A phenylalanine on a surface loop marks the binding site on this STAS domain-containing protein from Streptomyces. Aspartates lie near it, and the neighboring helices present valine and isoleucine side chains.

The target sequence is: MPPSRFSVRHQDRGTRVAITVVGDIDLTTAPLVRGALARCLPARTVDVDLTGVGFCDVSALNVFVAAAEAIGRTGAVLRLHRPPDSLVRVVRITGCALHLSSPRPAGEGRGEALPSPLAG

The starting design, a 72-residue minibinder, is: MIEIERFRAPRGYHYAAYRRKSDGRLYLAQYNRLERRWHLYEVLAPGRLEVVFTADSEAEVEREALRRLRAQ

Modelled complex:
């Protein structure tokens, strides 16, 4: 089966930069997110829309925290909008200082077919 | 004492956290859908997670997490 489509869009909106991520964030796609965030420097406020993200590998936290720190050093803010519940929980457990806005409730669908969970 | 917290989400996402109470040392286990393997991450700091072990089953990564937390 071919992998799901993945896209990262970058839009300059004057005082803000918008990043839209669609698809799964994993070890092969996380570098694309990292690159898009790096293009925002020096930046004002950066808004990342995660509405279209299904699976998010916990290593994505590395990308977002590093970006939040770099953007913060310029006096700007990184905001993650509509993060999946799994990311919200990992942020809580690890104690990362990330700005999360309007988290998606557990079970919110996005239309992408996902495999059943594996039993351990 | 090791605390275990398991997370199950609709659409197949789940993972587990293994935390040693004495010093807060923390591992996370997550199923990777693309590789179809379980990964065990060591949490070295907020925002610094590294894969330290990969296996075909959750039981294997749990055993490894507990082994690491008990050996230190």
């Amino acid at each position: 089966m071919p992998p799901s489509r993945f896209s990262v869009r970058h839009q300059d909106r004057g005082t803000r930069v918008a990043i839209t991520v669609v698809g799964d964030i994993d070890l092969t796609t996380a570098p694309l997110v990292r690159g898009a965030l790096a293009r925002c420097l020096p930046a004002r406020t950066v808004d990342v829309d995660l509405t279209g993200v299904g699976f998010c590998d916990v290593s994505a936290l590395n990308v977002f925290v590093a970006a939040a720190e770099a953007i913060g050093r310029t006096g700007a803010v990184l905001r993650l909008h509509r993060p999946p519940d799994s990311l919200v929980r990992v942020v809580r457990i690890t104690g990362c200082a990330l700005h999360l806005s309007s988290p998606r409730p557990a079970g919110e669908g996005r239309g992408e077919a996902l495999p059943s969970p594996l039993a351990g | 004492m090791i605390e275990i917290e398991r997370f199950r989400a609709p659409r197949g996402y789940h993972y587990a956290a293994y935390r040693r109470k004495s010093d807060g040392r923390l591992y996370l286990a997550q199923y990777n859908r693309l590789e179809r393997r379980w990964h065990l991450y060591e949490v070295l700091a907020p925002g610094r997670l590294e894969v330290v072990f990969t296996a075909d089953s959750e039981a294997e990564v749990e055993r490894e997490a507990l082994r690491r937390l008990r050996a230190q």

All structures and binding effects described here are computed, and experiments would be needed to confirm them.

The binder lays its strands across the site. Its Gln30 and Tyr41 meet the target segment from Phe55 to Ser59, while its Phe7, Ala17 and Leu26 gather around target Ile93. Each variant is compared with the parent, the best design so far, and mutations always refer to the binder.

In F7Y/R19E/E58K, the original Phe7 rests against target Arg89 and Ile93, Arg19 hydrogen-bonds to the Ile93 backbone, and binder Glu58 has no stable contact. The variant is predicted to bind more weakly. The binder shifts, Tyr7 keeps only Ile93, and neither Glu19 nor Lys58 engages the target. Glutamate cannot donate a hydrogen bond to a backbone carbonyl as arginine can, which may explain part of the loss.

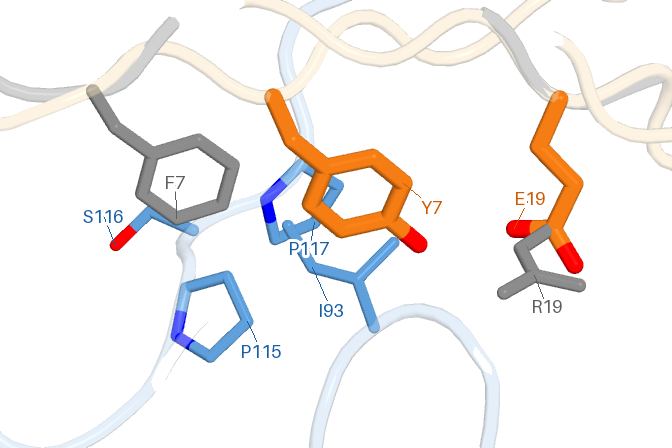
F7Y and R19E near target Ile93 and Pro115 to Pro117, with the old binder overlaid on the new pose, old side chains gray, new ones orange and target residues blue. These views use one predicted model apiece and draw its polar contacts as dashes; the text goes by what most predictions agree on, which may be fewer bonds.

H14D/R48L changes His14, which has no lasting contact, and Arg48, whose backbone hydrogen-bonds to target Asn62. The pair is predicted to be neutral, and the parent is retained. Asp14 finds no partner, and Leu48 keeps the hydrogen bond, probably because a main-chain interaction does not require a particular side chain.

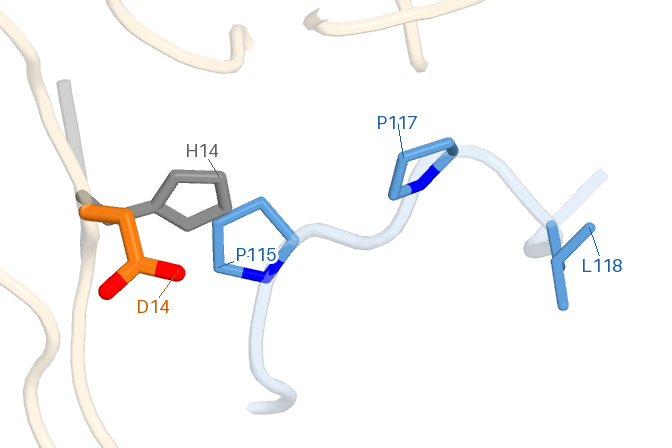
H14D beside target Pro115, Pro117 and Leu118.

N32Q/R33D/L49F alters both ends of the interface. Asn32 grazes target Asp57, Arg33 forms a salt bridge with target Asp24 and leans on Phe55, and Leu49 contacts target Val58 while its backbone bonds to Asn62. These mutations are predicted to impair binding. Gln32 gains a hydrogen bond to Asp57 and Phe49 reaches additional helical residues, but Asp33 disengages and the backbone bonds to Asn62 disappear. Repulsion from Asp24 and displacement by the larger ring are both plausible causes.

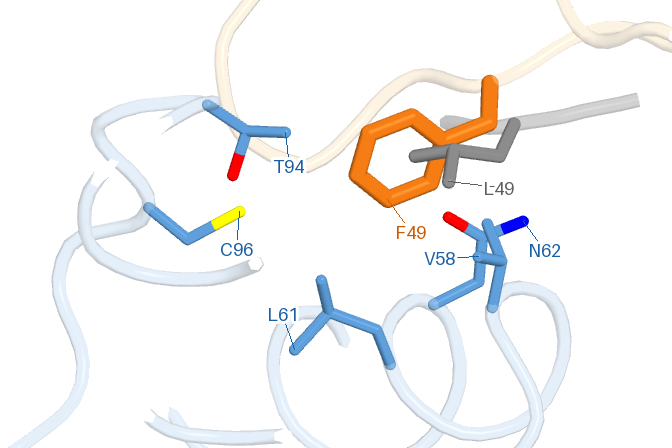
L49F among target Val58, Leu61, Asn62, Thr94 and Cys96.

F7Y/L26W/L49S replaces hydrophobic residues: Phe7 on target Arg89 and Ile93, Leu26 on target Ile93 and Thr94, and Leu49 on target Val58. The variant is predicted to be strongly deleterious. No reliable bound arrangement emerges, so its contacts are unknown. Tryptophan may be too large for position 26, and serine would leave Val58 with less nonpolar cover.

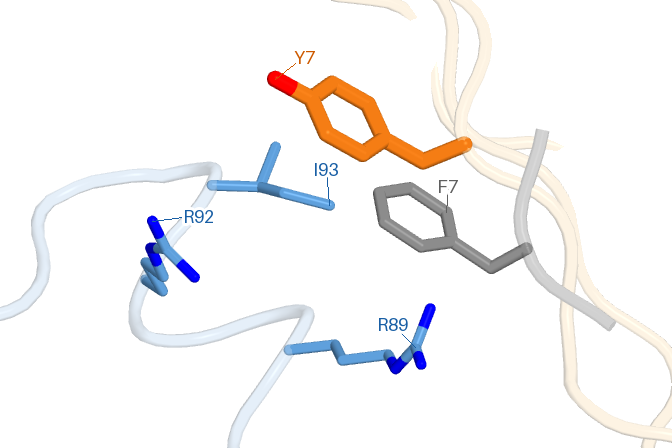
F7Y with target Arg89, Arg92 and Ile93.

In Q30R/Y31K, the original Gln30 lies against target Phe55 and Asp57 and hydrogen-bonds to the backbone of Cys56 and Val58, while binder Tyr31 only brushes Phe55. Binding is predicted to be much weaker, and again the binder cannot be placed with confidence. A glutamine amide can both donate and accept hydrogen bonds, so the longer, donor-only arginine is probably a poor match for this stretch of backbone.

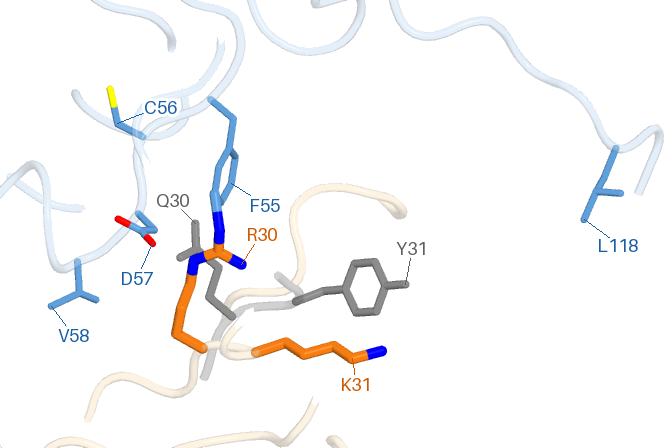
Q30R and Y31K with target Phe55 to Val58.

R19I/Q30N removes the arginine that bonds to the target Ile93 backbone and shortens the glutamine that bonds to Cys56 and Val58. The combination is predicted to be deleterious. Ile19 makes no stable contact, and Asn30 bonds to target Asp57 instead of the backbone. Reach seems to matter at position 30 even when the amide is kept, although the loss of Arg19 may also contribute.

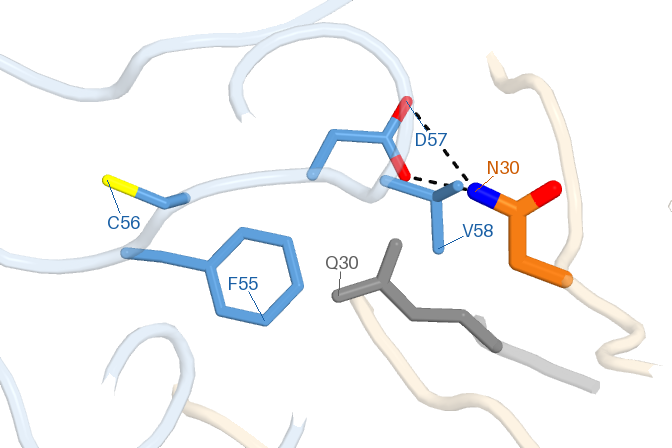
Q30N beside target Phe55, Cys56, Asp57 and Val58.

E5R/A17N/R48K involves Glu5, which pairs with target Arg92, Ala17, which touches target Ile93, and Arg48, whose backbone bonds to target Asn62. The variant is predicted to bind more weakly. The salt bridge is gone, Asn17 still touches Ile93, and Lys48 only skims Asn62. Placing a positive charge near Arg92 and a polar amide against isoleucine could each be costly.

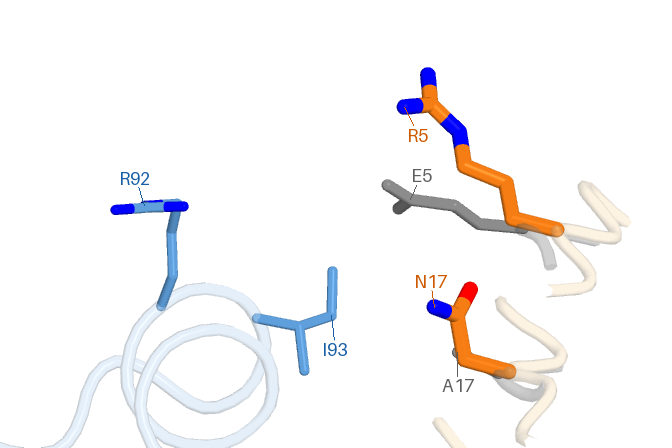
A17N and E5R near target Arg92 and Ile93.

In P10E/Y15F, the original Pro10 touches target Ala106 and Gly107, while Tyr15 contacts target Ser86 and Val90 and hydrogen-bonds to the Ser86 backbone. The pair is predicted to improve binding, and this variant becomes the parent. Glu10 has no stable partner, but the binder moves so that Phe15 meets target Ile93 and Asn32 meets target Phe55. Losing the hydroxyl may free the ring to settle on a more hydrophobic patch, though the two mutations are not tested separately.

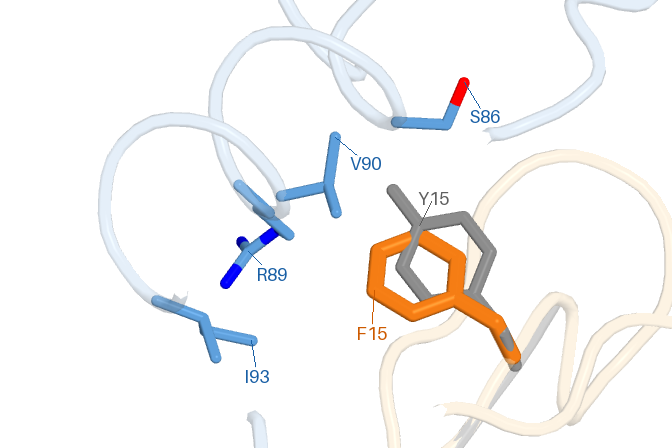
Y15F with target Ser86, Arg89, Val90 and Ile93, the old binder overlaid on the new pose.

Y13R/E35H/R48N changes Tyr13, which has no stable contact in this parent, Glu35, which grazes target Leu27, and Arg48, bonded through its backbone to target Asn62. The set is predicted to be beneficial and is carried forward. Asn48 preserves the bond, neither Arg13 nor His35 holds a contact, and binder Phe7 moves from target Arg89 and Ile93 to Leu114. These contacts offer no clear explanation for the gain.

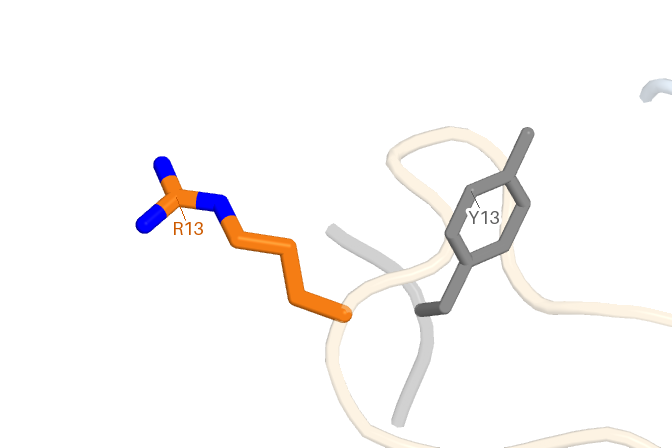
Y13R with the old binder overlaid on the new pose and no target residue near enough to show.

E10P/N32S/L34S replaces Glu10, now against target Arg110, Asn32, against target Phe55, and Leu34, which spans target Asp24, Asp26 and Phe55. The variant is predicted to bind more weakly. Pro10 has no lasting contact, Ser32 hardly reaches Phe55, and Ser34 retains only Asp26. The small serines probably leave the target's aromatic ring less well covered.

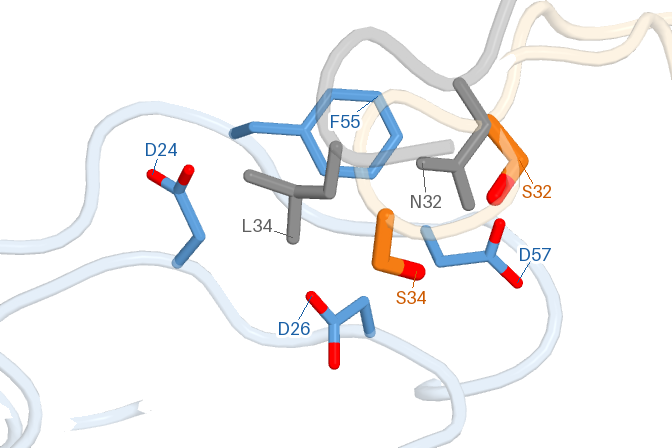
L34S and N32S with target Asp24, Asp26, Phe55 and Asp57.

R8P/A16T changes a loop arginine and a strand alanine, neither in stable contact with the target. The pair is predicted to impair binding. Pro8 just grazes target Asp85 and Thr16 remains unengaged, but the binder shifts and its Leu34 leaves target Asp24 and Phe55. The cost may therefore be indirect, arising from how the binder sits.

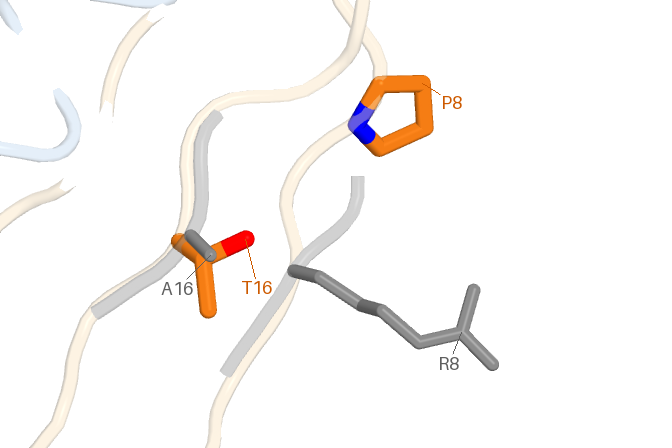
R8P and A16T with the old binder overlaid on the new pose and no target residue within drawing range.

R8P/S57T combines the same proline with a mutation at binder Ser57, another loop residue without a stable target contact. This variant is predicted to bind more tightly and becomes the parent. Neither new residue engages the target, and binder Phe7 loses target Leu114, so the contacts do not account for the gain. Since Pro8 occurs in both variants, their opposite outcomes point to the accompanying mutations.

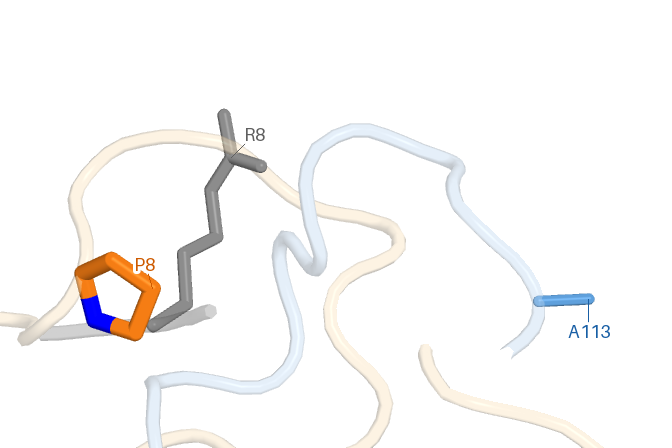
R8P near target Ala113.

In R11N/N32S/L44V, only Asn32 starts with a stable contact, against target Phe55. The mutations are predicted to be deleterious. None of the new residues engages the target, and binder Leu34 slides from target Asp24, Asp26 and Phe55 to Thr28. Reduced packing around Phe55 is again a likely contributor.

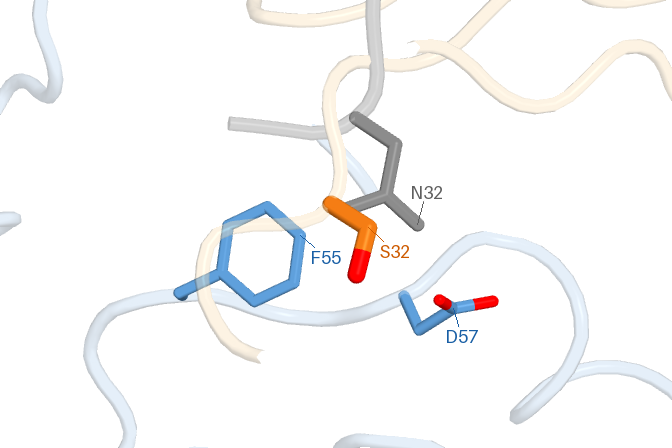
N32S beside target Phe55 and Asp57.

F15Y/Q30V/Y41F acts on the center of the interface. Phe15 now touches target Val58, Arg89 and Ile93, Gln30 bonds to the target backbone at Cys56 and Val58, and Tyr41 bonds to target Asp57 while covering Val58 and Ser59. The variant is predicted to bind far more weakly. Tyr15 turns to target Ser86, and Val30 and Phe41 keep only Val58. Neither of those two side chains can form hydrogen bonds, which probably leaves polar target groups without partners.

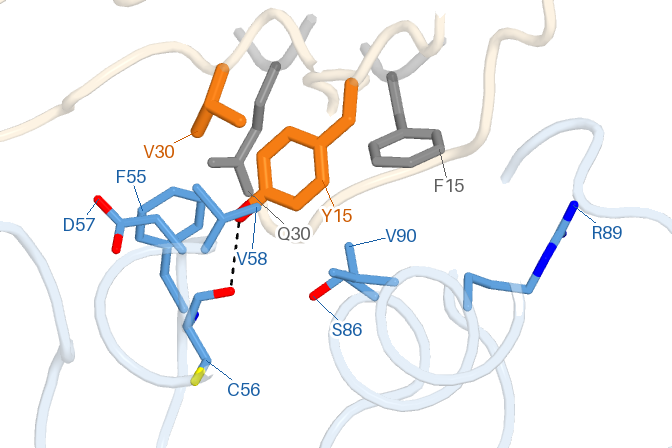
Q30V and F15Y with target Phe55 to Val58, Ser86, Arg89 and Val90.

R11N/L34S changes Arg11, which lacks a stable partner, and Leu34, which lies across target Asp24, Asp26 and Phe55. The pair is predicted to impair binding. Asn11 reaches Phe55 and Ser34 hydrogen-bonds to Asp26, but binder Asn32 leaves Phe55, and binder Phe15 loses target Val58 and Ile93. The new polar contacts apparently do not repay the lost packing.

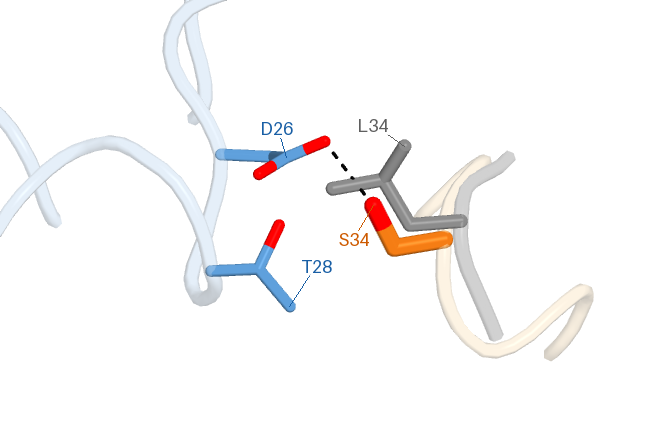
L34S near target Asp26 and Thr28, the old binder overlaid on the new pose.

A17T/N32S/P46A replaces Ala17 on target Ile93, Asn32 on target Phe55, and Pro46, which skims target Leu61, Val65, Thr94 and Cys96. The combination is predicted to be strongly deleterious. Thr17 keeps Ile93 and Ala46 touches Cys96, but both Ser32 and binder Arg33 lose Phe55. Every variant containing Ser32 has fared worse, and the larger penalty here may reflect crowding by threonine or a looser loop without proline.

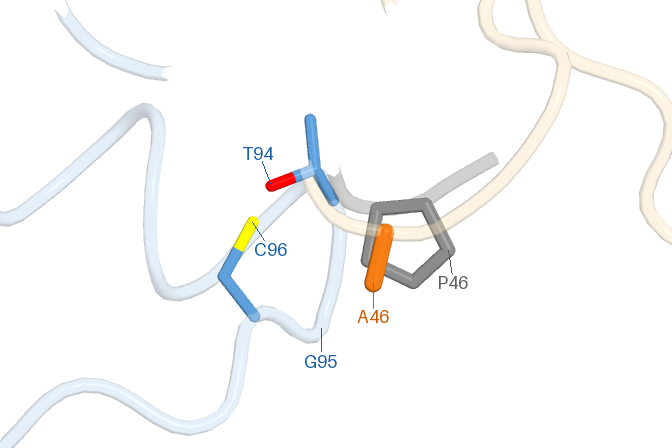
P46A beside target Thr94, Gly95 and Cys96.

In R19H/V43Y, the original Arg19 bonds to the target Ile93 backbone and Val43 lightly touches target Thr94. Binding is predicted to be weaker. Tyr43 makes fuller contact with Thr94, but His19 loses the hydrogen bond, perhaps because it is too short. The same bond disappears with glutamate and isoleucine, which suggests a role for both the reach and the donor groups of arginine.

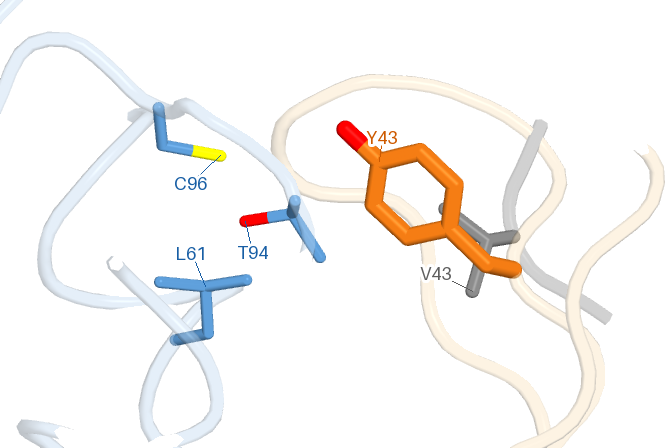
V43Y with target Leu61, Thr94 and Cys96.

F15Y/Q30I/N32D changes Phe15 on target Val58, Arg89 and Ile93, Gln30 on the target backbone at Cys56 and Val58, and Asn32 on target Phe55. The mutations are predicted to impair binding severely. Ile30 touches only Val58, while Tyr15 and Asp32 merely graze target Phe55 and Leu27, respectively. Like valine, isoleucine cannot replace the glutamine's hydrogen bonds, and Asp32 may also be repelled by the target's nearby aspartates.

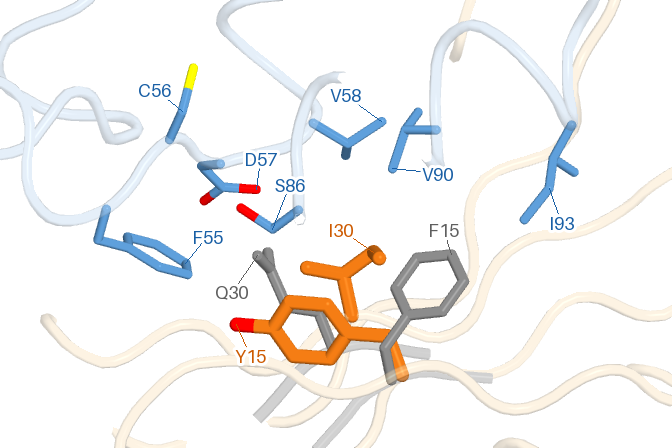
Q30I and F15Y with target Phe55 to Val58, Ser86, Val90 and Ile93.

The best design overall carries R8P/P10E/Y13R/Y15F/E35H/R48N/S57T. Its interface is modelled with confidence, and it is predicted to bind much more tightly than the starting design.

Its sequence is: MIEIERFPAERGRHFAAYRRKSDGRLYLAQYNRLHRRWHLYEVLAPGNLEVVFTADTEAEVEREALRRLRAQ

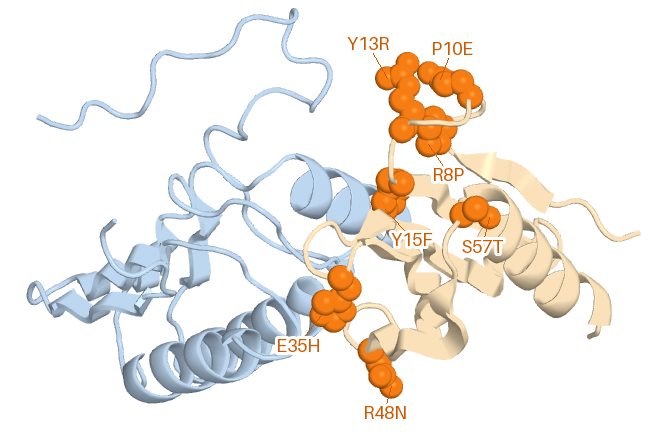
The final complex, with the target pale blue, the binder pale orange and the side chains that differ from the start shown as orange spheres.

The predictions favor a binder with a polar center surrounded by close packing, although the role of each residue is inferred from combined mutations. At the center, binder Gln30 supplies an amide that reaches the target backbone at Cys56 and Val58, and Tyr41 offers a hydroxyl to target Asp57. Binder Asn32, Arg33 and Leu34 enclose target Phe55, with the arginine also pairing with Asp24.

Along the helices, the favored binder presents Phe15, a small Ala17 and an aliphatic Leu26 to target Ile93, and uses the long Arg19 to reach its backbone. Binder Leu49 covers target Val58, and the main chain at positions 48 and 49 bonds to target Asn62, leaving some freedom in the side chain at 48. In the final model, binder Leu28 also touches target Val90, and Arg13 pairs with target Glu108.

The predictions disfavor replacing binder Gln30 or Arg19, shrinking positions 32 and 34 to serine, placing acidic residues at 32 or 33, and enlarging Ala17. They also suggest that extra contacts at the rim are a poor trade for the central hydrogen bonds or the packing around target Phe55.